User: Which surface of the Streptomyces protein Ant19 does this minibinder cover?

Target: MTDNLAAQSPSTSGDAEAAAEVVRRIWAQVLEVSPDSVDVHHSDFFEMGGYSLLALQAIGRILAEYGVDEVEAVEWEGELLNRLFENATPMTQAEFLAEKGCGTPSAANSTHV

Starting binder: SNNERRKAELEKKAAELMRRIEKLKARIRELAAEGSDDAKAEIQELIPQVHALLIEQMDPMLEIKALN

Folding the sequences together gives this model.
């Protein structure tokens, strides 16, 4: 049952965990449910009552939270939507964000005093 | 069957929308490489068009999922 988590050199697992919390919060806001009701591994956006406009709204808020450049956002929006069709969980979006090197939201968690 | 004919029509529509989306994204990449003020202004006109097509594309895909 042991896995190789102890050999963590890449930062992607920590980035995915941080991104999953961002995604969970935003999905809850868009779907108007409690964040506690959103399971990052098993909740399906469309089964929870999401639809096309809400999916794009959620993706847009997520990318804005990370301060993604508008040109990159256009590329990322399409891929995030494609991944939702394949597996509509928050972790799917979080893994994409971690693969792009996203970690803490830049706009919300700036070190600016 | 009628359901399979309907799914095929929806898949064709979704594929056509994806082709249009990729064309717009390719234009945006070209303009971003140019980087002029005029190119930046054109990008701002194209972004809402991409968003509208993404929304249009999801509806047939969601209906296909519902037919399964």
């Amino acid at each position: 049952m042991t896995d190789n988590l102890a050999a963590q050199s890449p930062s992607t697992s920590g980035d995915a965990e941080a991104a999953a919390e961002v995604v969970r919060r935003i999905w809850a806001q868009v779907l108007e449910v409690s964040p506690d009701s959103v399971d990052v591994h098993h909740s399906d956006f469309f089964e929870m009552g999401g639809y096309s406009l809400l999916a794009l709204q959620a993706i847009g808020r997520i990318l804005a939270e990370y301060g993604v450049d508008e040109v990159e956002a256009v590329e990322w929006e399409g891929e995030l939507l494609n991944r939702l069709f394949e597996n509509a969980t928050p972790m799917t979006q979080a893994e994409f964000l971690a693969e792009k090197g996203c970690g803490t939201p830049s706009a919300a968690n700036s070190t600016h005093v | 069957s009628n359901n399979e004919r309907r799914k095929a029509e929806l898949e064709k529509k979704a594929a056509e929308l994806m082709r249009r989306i990729e064309k717009l994204k390719a234009r945006i990449r070209e303009l971003a490489a140019e980087g002029s003020d005029d190119a930046k202004a054109e990008i701002q006109e194209l972004i809402p068009q991409v968003h509208a097509l993404l929304i249009e594309q999801m509806d047939p895909m969601l209906e296909i999922k519902a037919l399964n």

Expert: A helical face with a hydrophobic strip (target Phe46, Leu56, Val71, Val74, Leu81 and Phe85) beside acidic Glu70, Glu75 and Glu77. The binder's second helix runs along it, and its first reaches Val71, Val74 and Glu75. Nothing here has been made or tested; all structures and binding effects are predictions.

User: Binder Leu62 rests on target Phe85, while Lys65 has no steady partner. What do p.Leu62Met and p.Lys65Leu do to affinity?

Expert: Nothing meaningful is predicted, so the starting design remains the incumbent. Met62 adds target Phe46 and Leu65 reaches Phe85, but this extra hydrophobic contact apparently gains little.

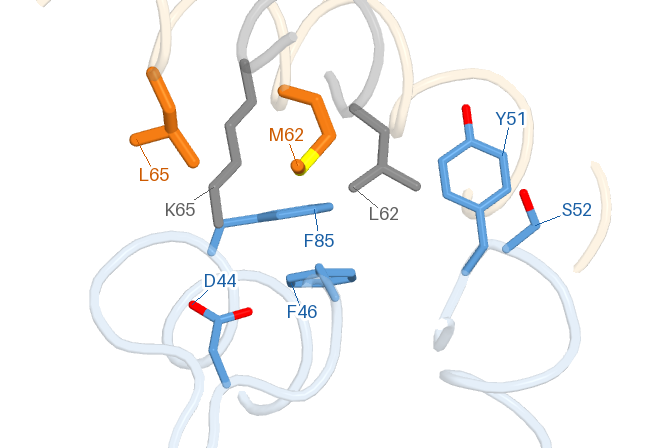
Mutations p.Leu62Met and p.Lys65Leu near target Phe46 and Phe85, with old side chains gray, new ones orange and target residues blue. Only one of the repeated predictions is pictured each time, with dashes for its possible hydrogen bonds; only those that persist from model to model count as bonds in the text.

User: Binder Lys25 touches target Val74 and salt-bridges Glu75, Ile28 touches Val71, and Gln44 hydrogen-bonds Glu70. Is binding diminished with p.Lys25Glu, p.Ile28Asn and p.Gln44Leu?

Expert: Yes, sharply, in the prediction, and no reliable pose emerges. Glu25 may repel target Glu75, while the other mutations probably sacrifice hydrophobic packing and a hydrogen bond.

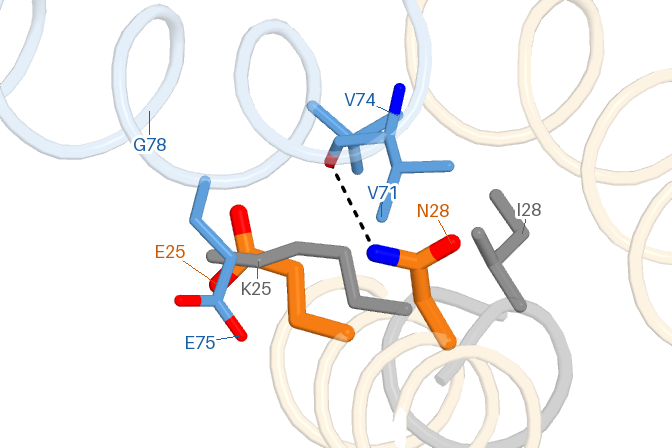
Mutations p.Lys25Glu and p.Ile28Asn near target Val71, Val74 and Glu75.

User: Binder Leu54 meets target Leu81, Met61 and Leu62 meet Phe85, and Lys65 is free. Do p.Leu54Ile, p.Met61Phe, p.Leu62Met and p.Lys65His strengthen binding?

Expert: No, predicted binding weakens. The partners persist, Met62 adds target Phe46, and His65 stays free, so contacts don't explain the loss.

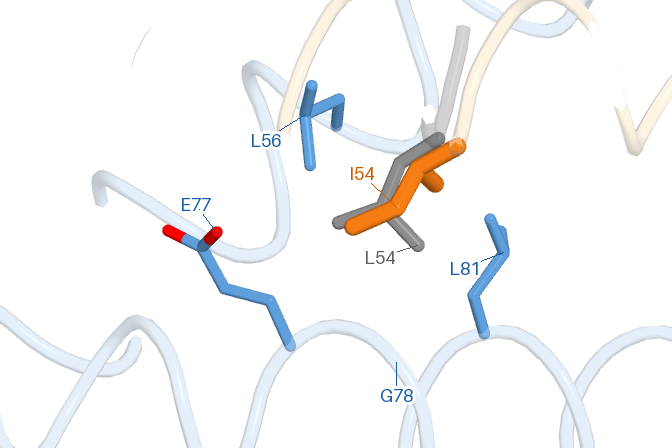
Mutation p.Leu54Ile near target Leu56 and Leu81.

User: Binder Ala32 touches target Val71, Ile47 touches Glu70 and Val74, and Ile55 touches Leu56. How would a mutant with p.Ala32Trp, p.Ile47Tyr and p.Ile55Val compare?

Expert: Its predicted affinity is far lower, and its placement uncertain. Two bulky rings may crowd the area around target Val71 and Val74, while valine shortens the reach toward Leu56.

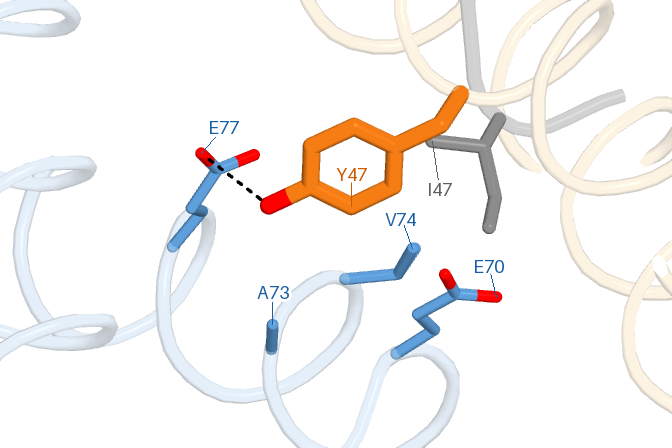
Mutation p.Ile47Tyr near target Glu70 and Val74.

User: Binder Lys25 and Arg29 pair with target Glu75, Leu54 meets Leu81, and Met58 nestles among Phe46, Ser52, Leu81 and Phe85. What do p.Lys25Glu, p.Arg29Leu, p.Leu54Val and p.Met58Arg do?

Expert: They greatly lower predicted affinity, leaving no dependable pose. Losing both salt bridges and pushing a charge into a hydrophobic pocket are plausible causes.

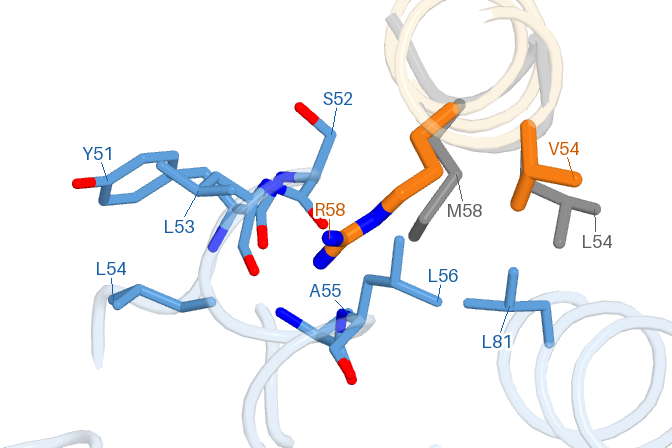
Mutations p.Met58Arg and p.Leu54Val, overlaid on the earlier pose, near target Ser52, Leu56 and Leu81.

User: Binder Lys25 contacts target Val74 and Glu75, Ile55 contacts Leu56, and Asp59 has no steady partner. Do p.Lys25Phe, p.Ile55His and p.Asp59Gln diminish binding?

Expert: Yes, predicted binding falls steeply, with no trustworthy pose. Phenylalanine offers target Glu75 no polar partner, and histidine may suit Leu56 poorly.

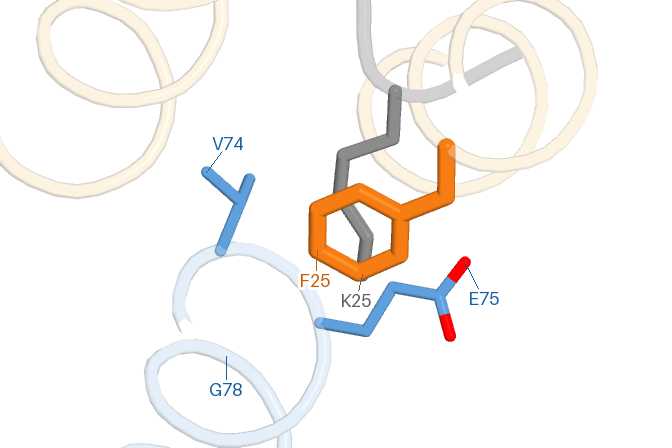
Mutation p.Lys25Phe near target Val74 and Glu75.

User: Binder Lys25 has its bridge to target Glu75, and Gln57 has no steady contact. Do p.Lys25Gln and p.Gln57Trp strengthen the hold?

Expert: Yes, predicted binding strengthens, making this the incumbent. Gln25 trades the bridge for a hydrogen bond to target Val74's backbone, and Trp57 covers Leu81, Asn82 and Phe85. That added burial may help, though neither mutation appears alone.

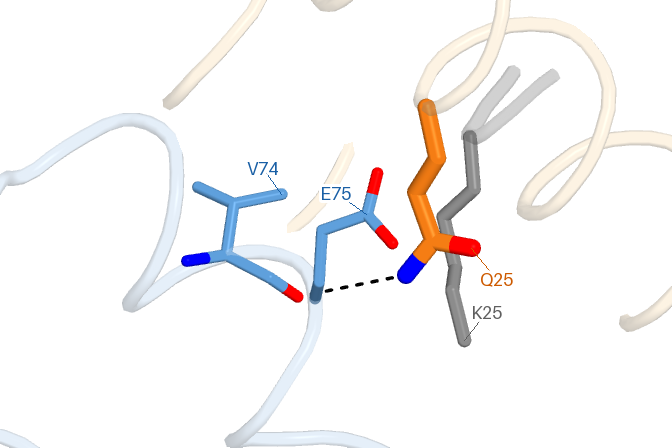
Mutation p.Lys25Gln near target Val74 and Glu75.

User: Binder Ile28 touches target Val71, Arg29 bridges Glu75, Ile47 touches Glu70 and Val74, and Asp59 grazes Ser52. Imagine p.Ile28Met, p.Arg29Asn, p.Ile47Asn and p.Asp59Ser together.

Expert: Expected affinity is far below the incumbent's, and the pose is unresolved. The asparagines probably cost the remaining bridge to target Glu75 and the hydrophobic cover on Val74.

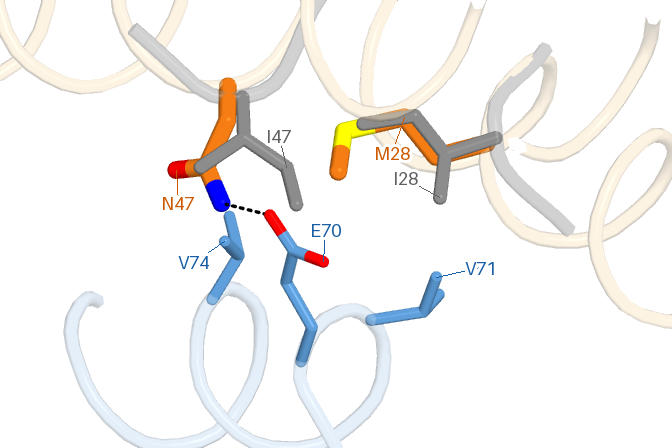
Mutations p.Ile47Asn and p.Ile28Met near target Glu70, Val71 and Val74.

User: Binder Ile47 meets target Glu70 and Val74, Leu54 meets Leu81, Ile55 meets Leu56, and Trp57 covers Leu81, Asn82 and Phe85. What do p.Ile47Tyr, p.Leu54Arg, p.Ile55Asp and p.Trp57His do?

Expert: Predicted affinity drops heavily. Arg54 bridges target Glu77 and bonds to Val74's backbone, and Asp55 bonds to Ser52. However, Tyr47 loses Glu70, His57 only brushes Phe85, and Gln25's hydrogen bond disappears. New polar bonds seemingly cannot repay putting charges on the hydrophobic strip.

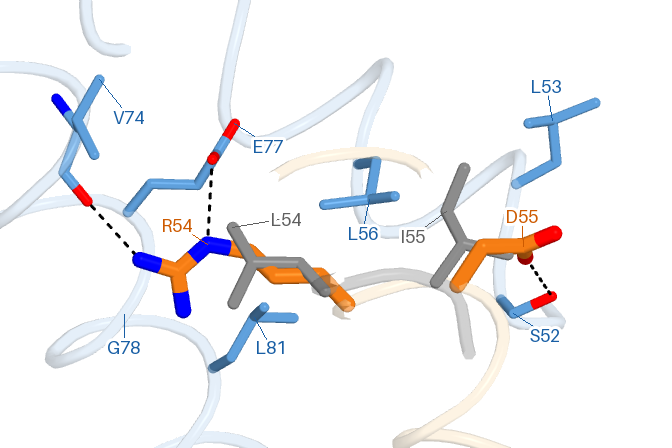
Mutations p.Leu54Arg and p.Ile55Asp near target Ser52, Leu56, Glu77 and Leu81.

User: Binder Gln25 bonds to target Val74's backbone, His51 touches Leu56 and bonds to Glu77, and Leu54 meets Leu81. Is binding diminished by p.Gln25Asn, p.His51Phe and p.Leu54Ile?

Expert: Yes, greatly, and the prediction settles on no clear pose. Phenylalanine cannot hydrogen-bond target Glu77, and asparagine may fall short of Val74.

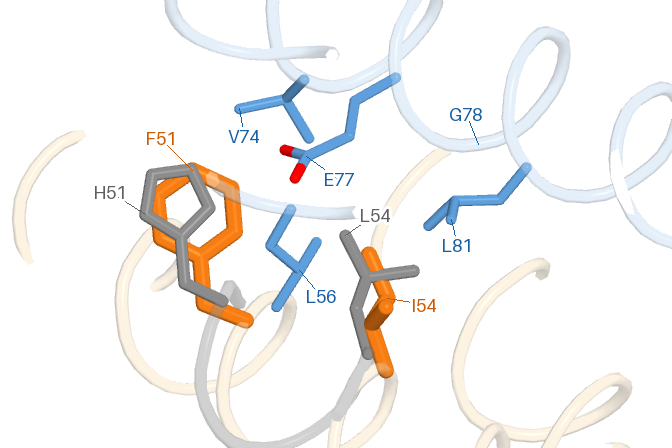
Mutations p.Leu54Ile and p.His51Phe near target Leu56, Glu77 and Leu81.

User: Binder Gln25 bonds to target Val74, Ile28 touches Val71, Arg29 bridges Glu75, and Asp59 skims Ser52. Do p.Gln25Gly, p.Ile28His, p.Arg29Tyr and p.Asp59Leu strengthen binding?

Expert: No, modelled binding is much weaker, without a credible pose. The first helix probably loses its polar anchors, and glycine may destabilize it.

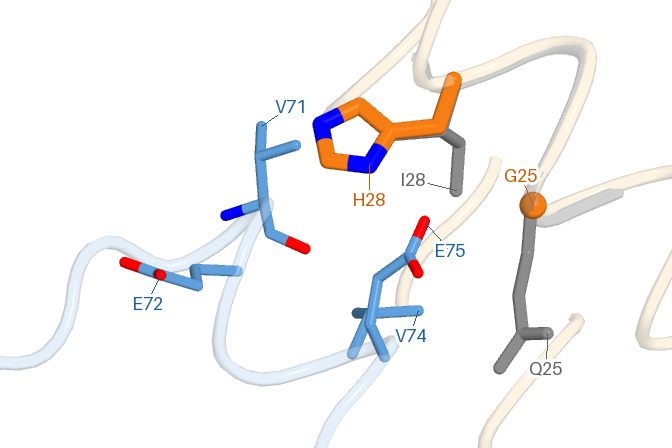
Mutations p.Ile28His and p.Gln25Gly, overlaid on the earlier pose, near target Val71, Val74 and Glu75.

User: Binder Ile47 touches target Glu70 and Val74, His51 engages Leu56 and Glu77, and Leu62 now touches Phe46 and Phe85. How would p.Ile47Leu, p.His51Gln and p.Leu62Asp compare?

Expert: Predicted affinity is comparable, and the incumbent stays. Leu47 keeps both partners, Gln51 only brushes its own, and Asp62 bonds to target Ser52 while touching Phe85. Binder Ile55 and Met58 gain Leu53, Lys65 gains Phe46, and Leu54 loses Leu81. Gains and losses may cancel.

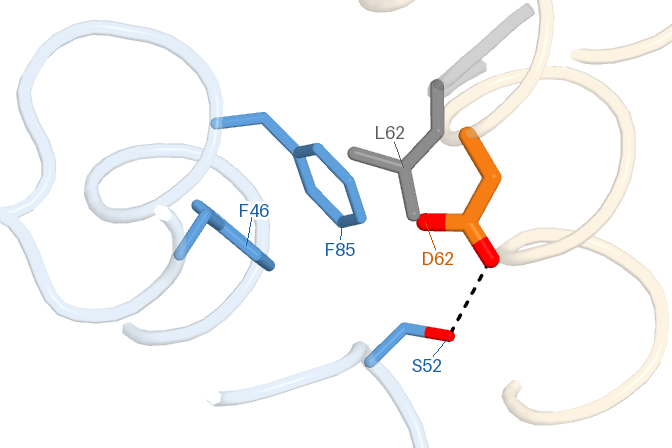
Mutation p.Leu62Asp near target Phe46, Ser52 and Phe85.

User: Binder Arg5 and Gln49 lack steady contacts, Gln25 bonds to target Val74, and Met61 meets Phe85. What do p.Arg5Glu, p.Gln25Lys, p.Gln49Glu and p.Met61Lys do?

Expert: They raise predicted affinity, giving a new incumbent. Lys25 regains its packing and bridge to target Glu75, and Lys61 bonds to Asn82 while still touching Phe85. Neither glutamate engages the target, and Leu54's packing on Leu81 fades. Lysine's greasy stem and charged tip plausibly suit both sites.

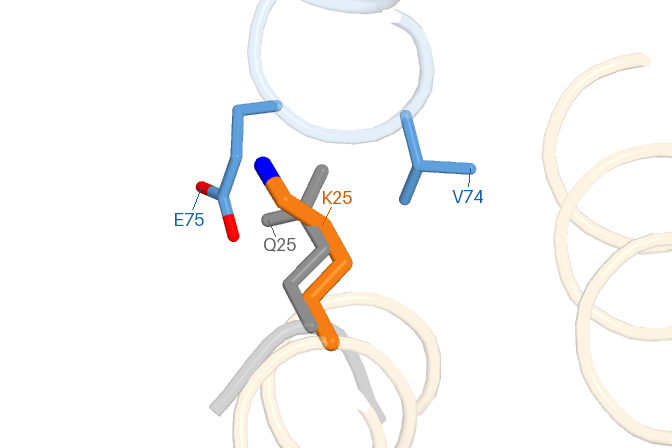
Mutation p.Gln25Lys near target Val74 and Glu75.

User: Binder His51 touches target Leu56 and bonds to Glu77, while Leu54 now just skirts Leu56, Glu77, Gly78 and Leu81. Do p.His51Lys and p.Leu54Ala diminish binding?

Expert: Yes, by a large predicted margin. Lys51 bridges target Glu77 and Met58 gains Leu56, but Ala54 makes only glancing contact, and the Lys25 bridge and Lys61 hydrogen bond vanish. Leucine may fill space that keeps the helix seated.

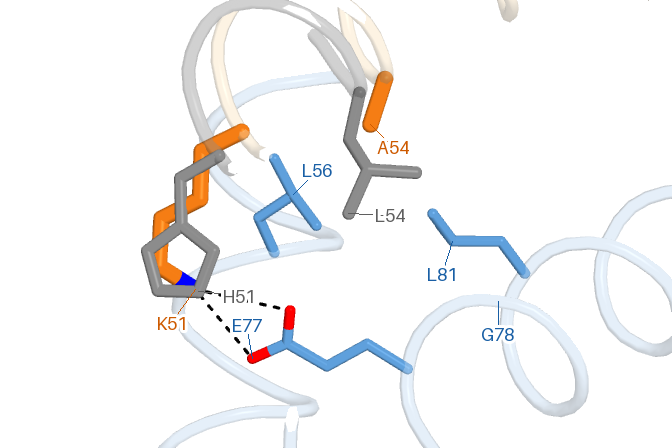
Mutations p.His51Lys and p.Leu54Ala near target Leu56, Glu77 and Leu81.

User: Binder Ile55 rests on target Leu56, and Asp59 grazes Ser52. Do p.Ile55Lys and p.Asp59Asn strengthen binding?

Expert: No, it is predicted to weaken. Lys55 still touches target Leu56 and Asn59 bonds to Ser52, but His51 loses Leu56. That leucine may need isoleucine's fuller hydrophobic cover.

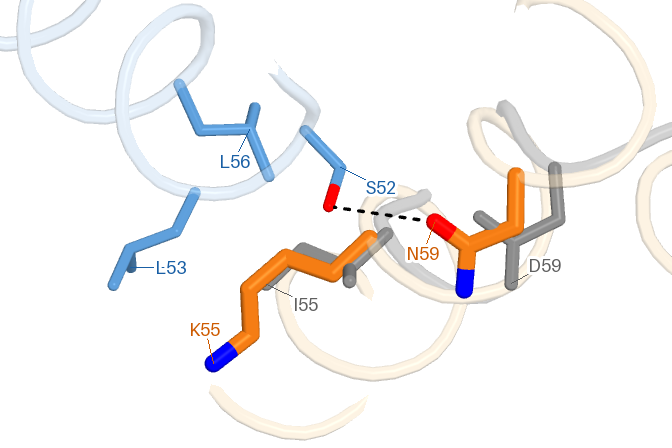
Mutations p.Ile55Lys and p.Asp59Asn near target Ser52, Leu53 and Leu56.

User: Binder Gln44 hydrogen-bonds target Glu70, while Ala41 and Pro60 have no steady partners. Imagine p.Ala41Lys, p.Gln44Lys and p.Pro60Thr together.

Expert: Predicted affinity is higher, and this mutant becomes the incumbent. Lys44 salt-bridges target Glu70, while Lys41 and Thr60 stay free. His51 packs against Glu77 and Leu54 regains Leu81, though Arg29's packing on Glu75 and Trp57's on Leu81 and Phe85 lapse. Charge pairing may help, as may removing a proline from the helix.

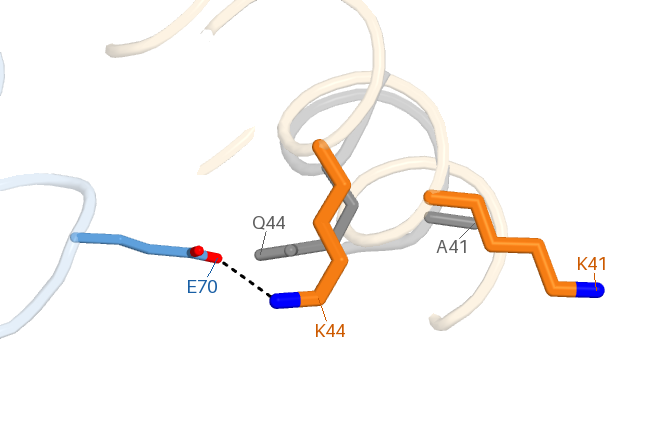
Mutations p.Gln44Lys and p.Ala41Lys near target Glu70.

User: Which design is best overall?

Expert: That last mutant, predicted to bind far better than the start, with a confidently modelled interface. It carries p.Arg5Glu, p.Ala41Lys, p.Gln44Lys, p.Gln49Glu, p.Gln57Trp, p.Pro60Thr and p.Met61Lys, with Lys25 restored.

Final binder: SNNEERKAELEKKAAELMRRIEKLKARIRELAAEGSDDAKKEIKELIPEVHALLIEWMDTKLEIKALN

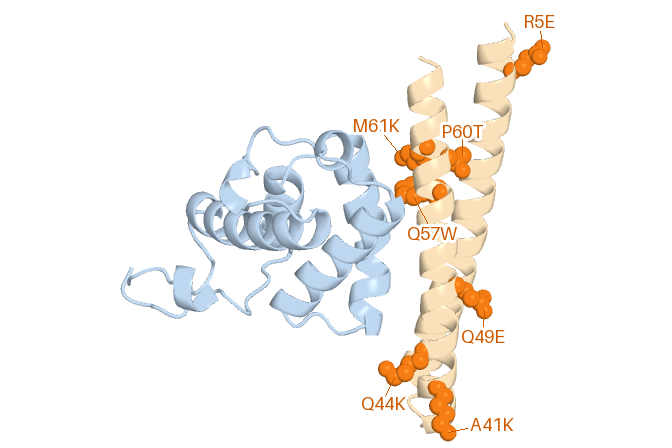
The final complex, target pale blue and binder pale orange, with side chains that differ from the start as orange spheres.

User: What does this target want from a binder?

Expert: The predictions favor a hydrophobic center: binder Met58 among target Phe46, Leu81 and Phe85, Leu54 on Leu81, Ile55 on Leu53 and Leu56, and isoleucine or leucine at 47 on Val74. Around it they favor binder Lys25 and Arg29 facing target Glu75, Lys44 facing Glu70, His51 bonding to Glu77, and Trp57 and Lys61 beside Asn82. Binder position 62 seems more tolerant.

They disfavor charged or smaller residues at binder positions 54, 55 and 58, tyrosine at 47, glutamate at 25, and replacing Ile28 or Arg29. Because mutations come in groups, each individual preference remains an inference.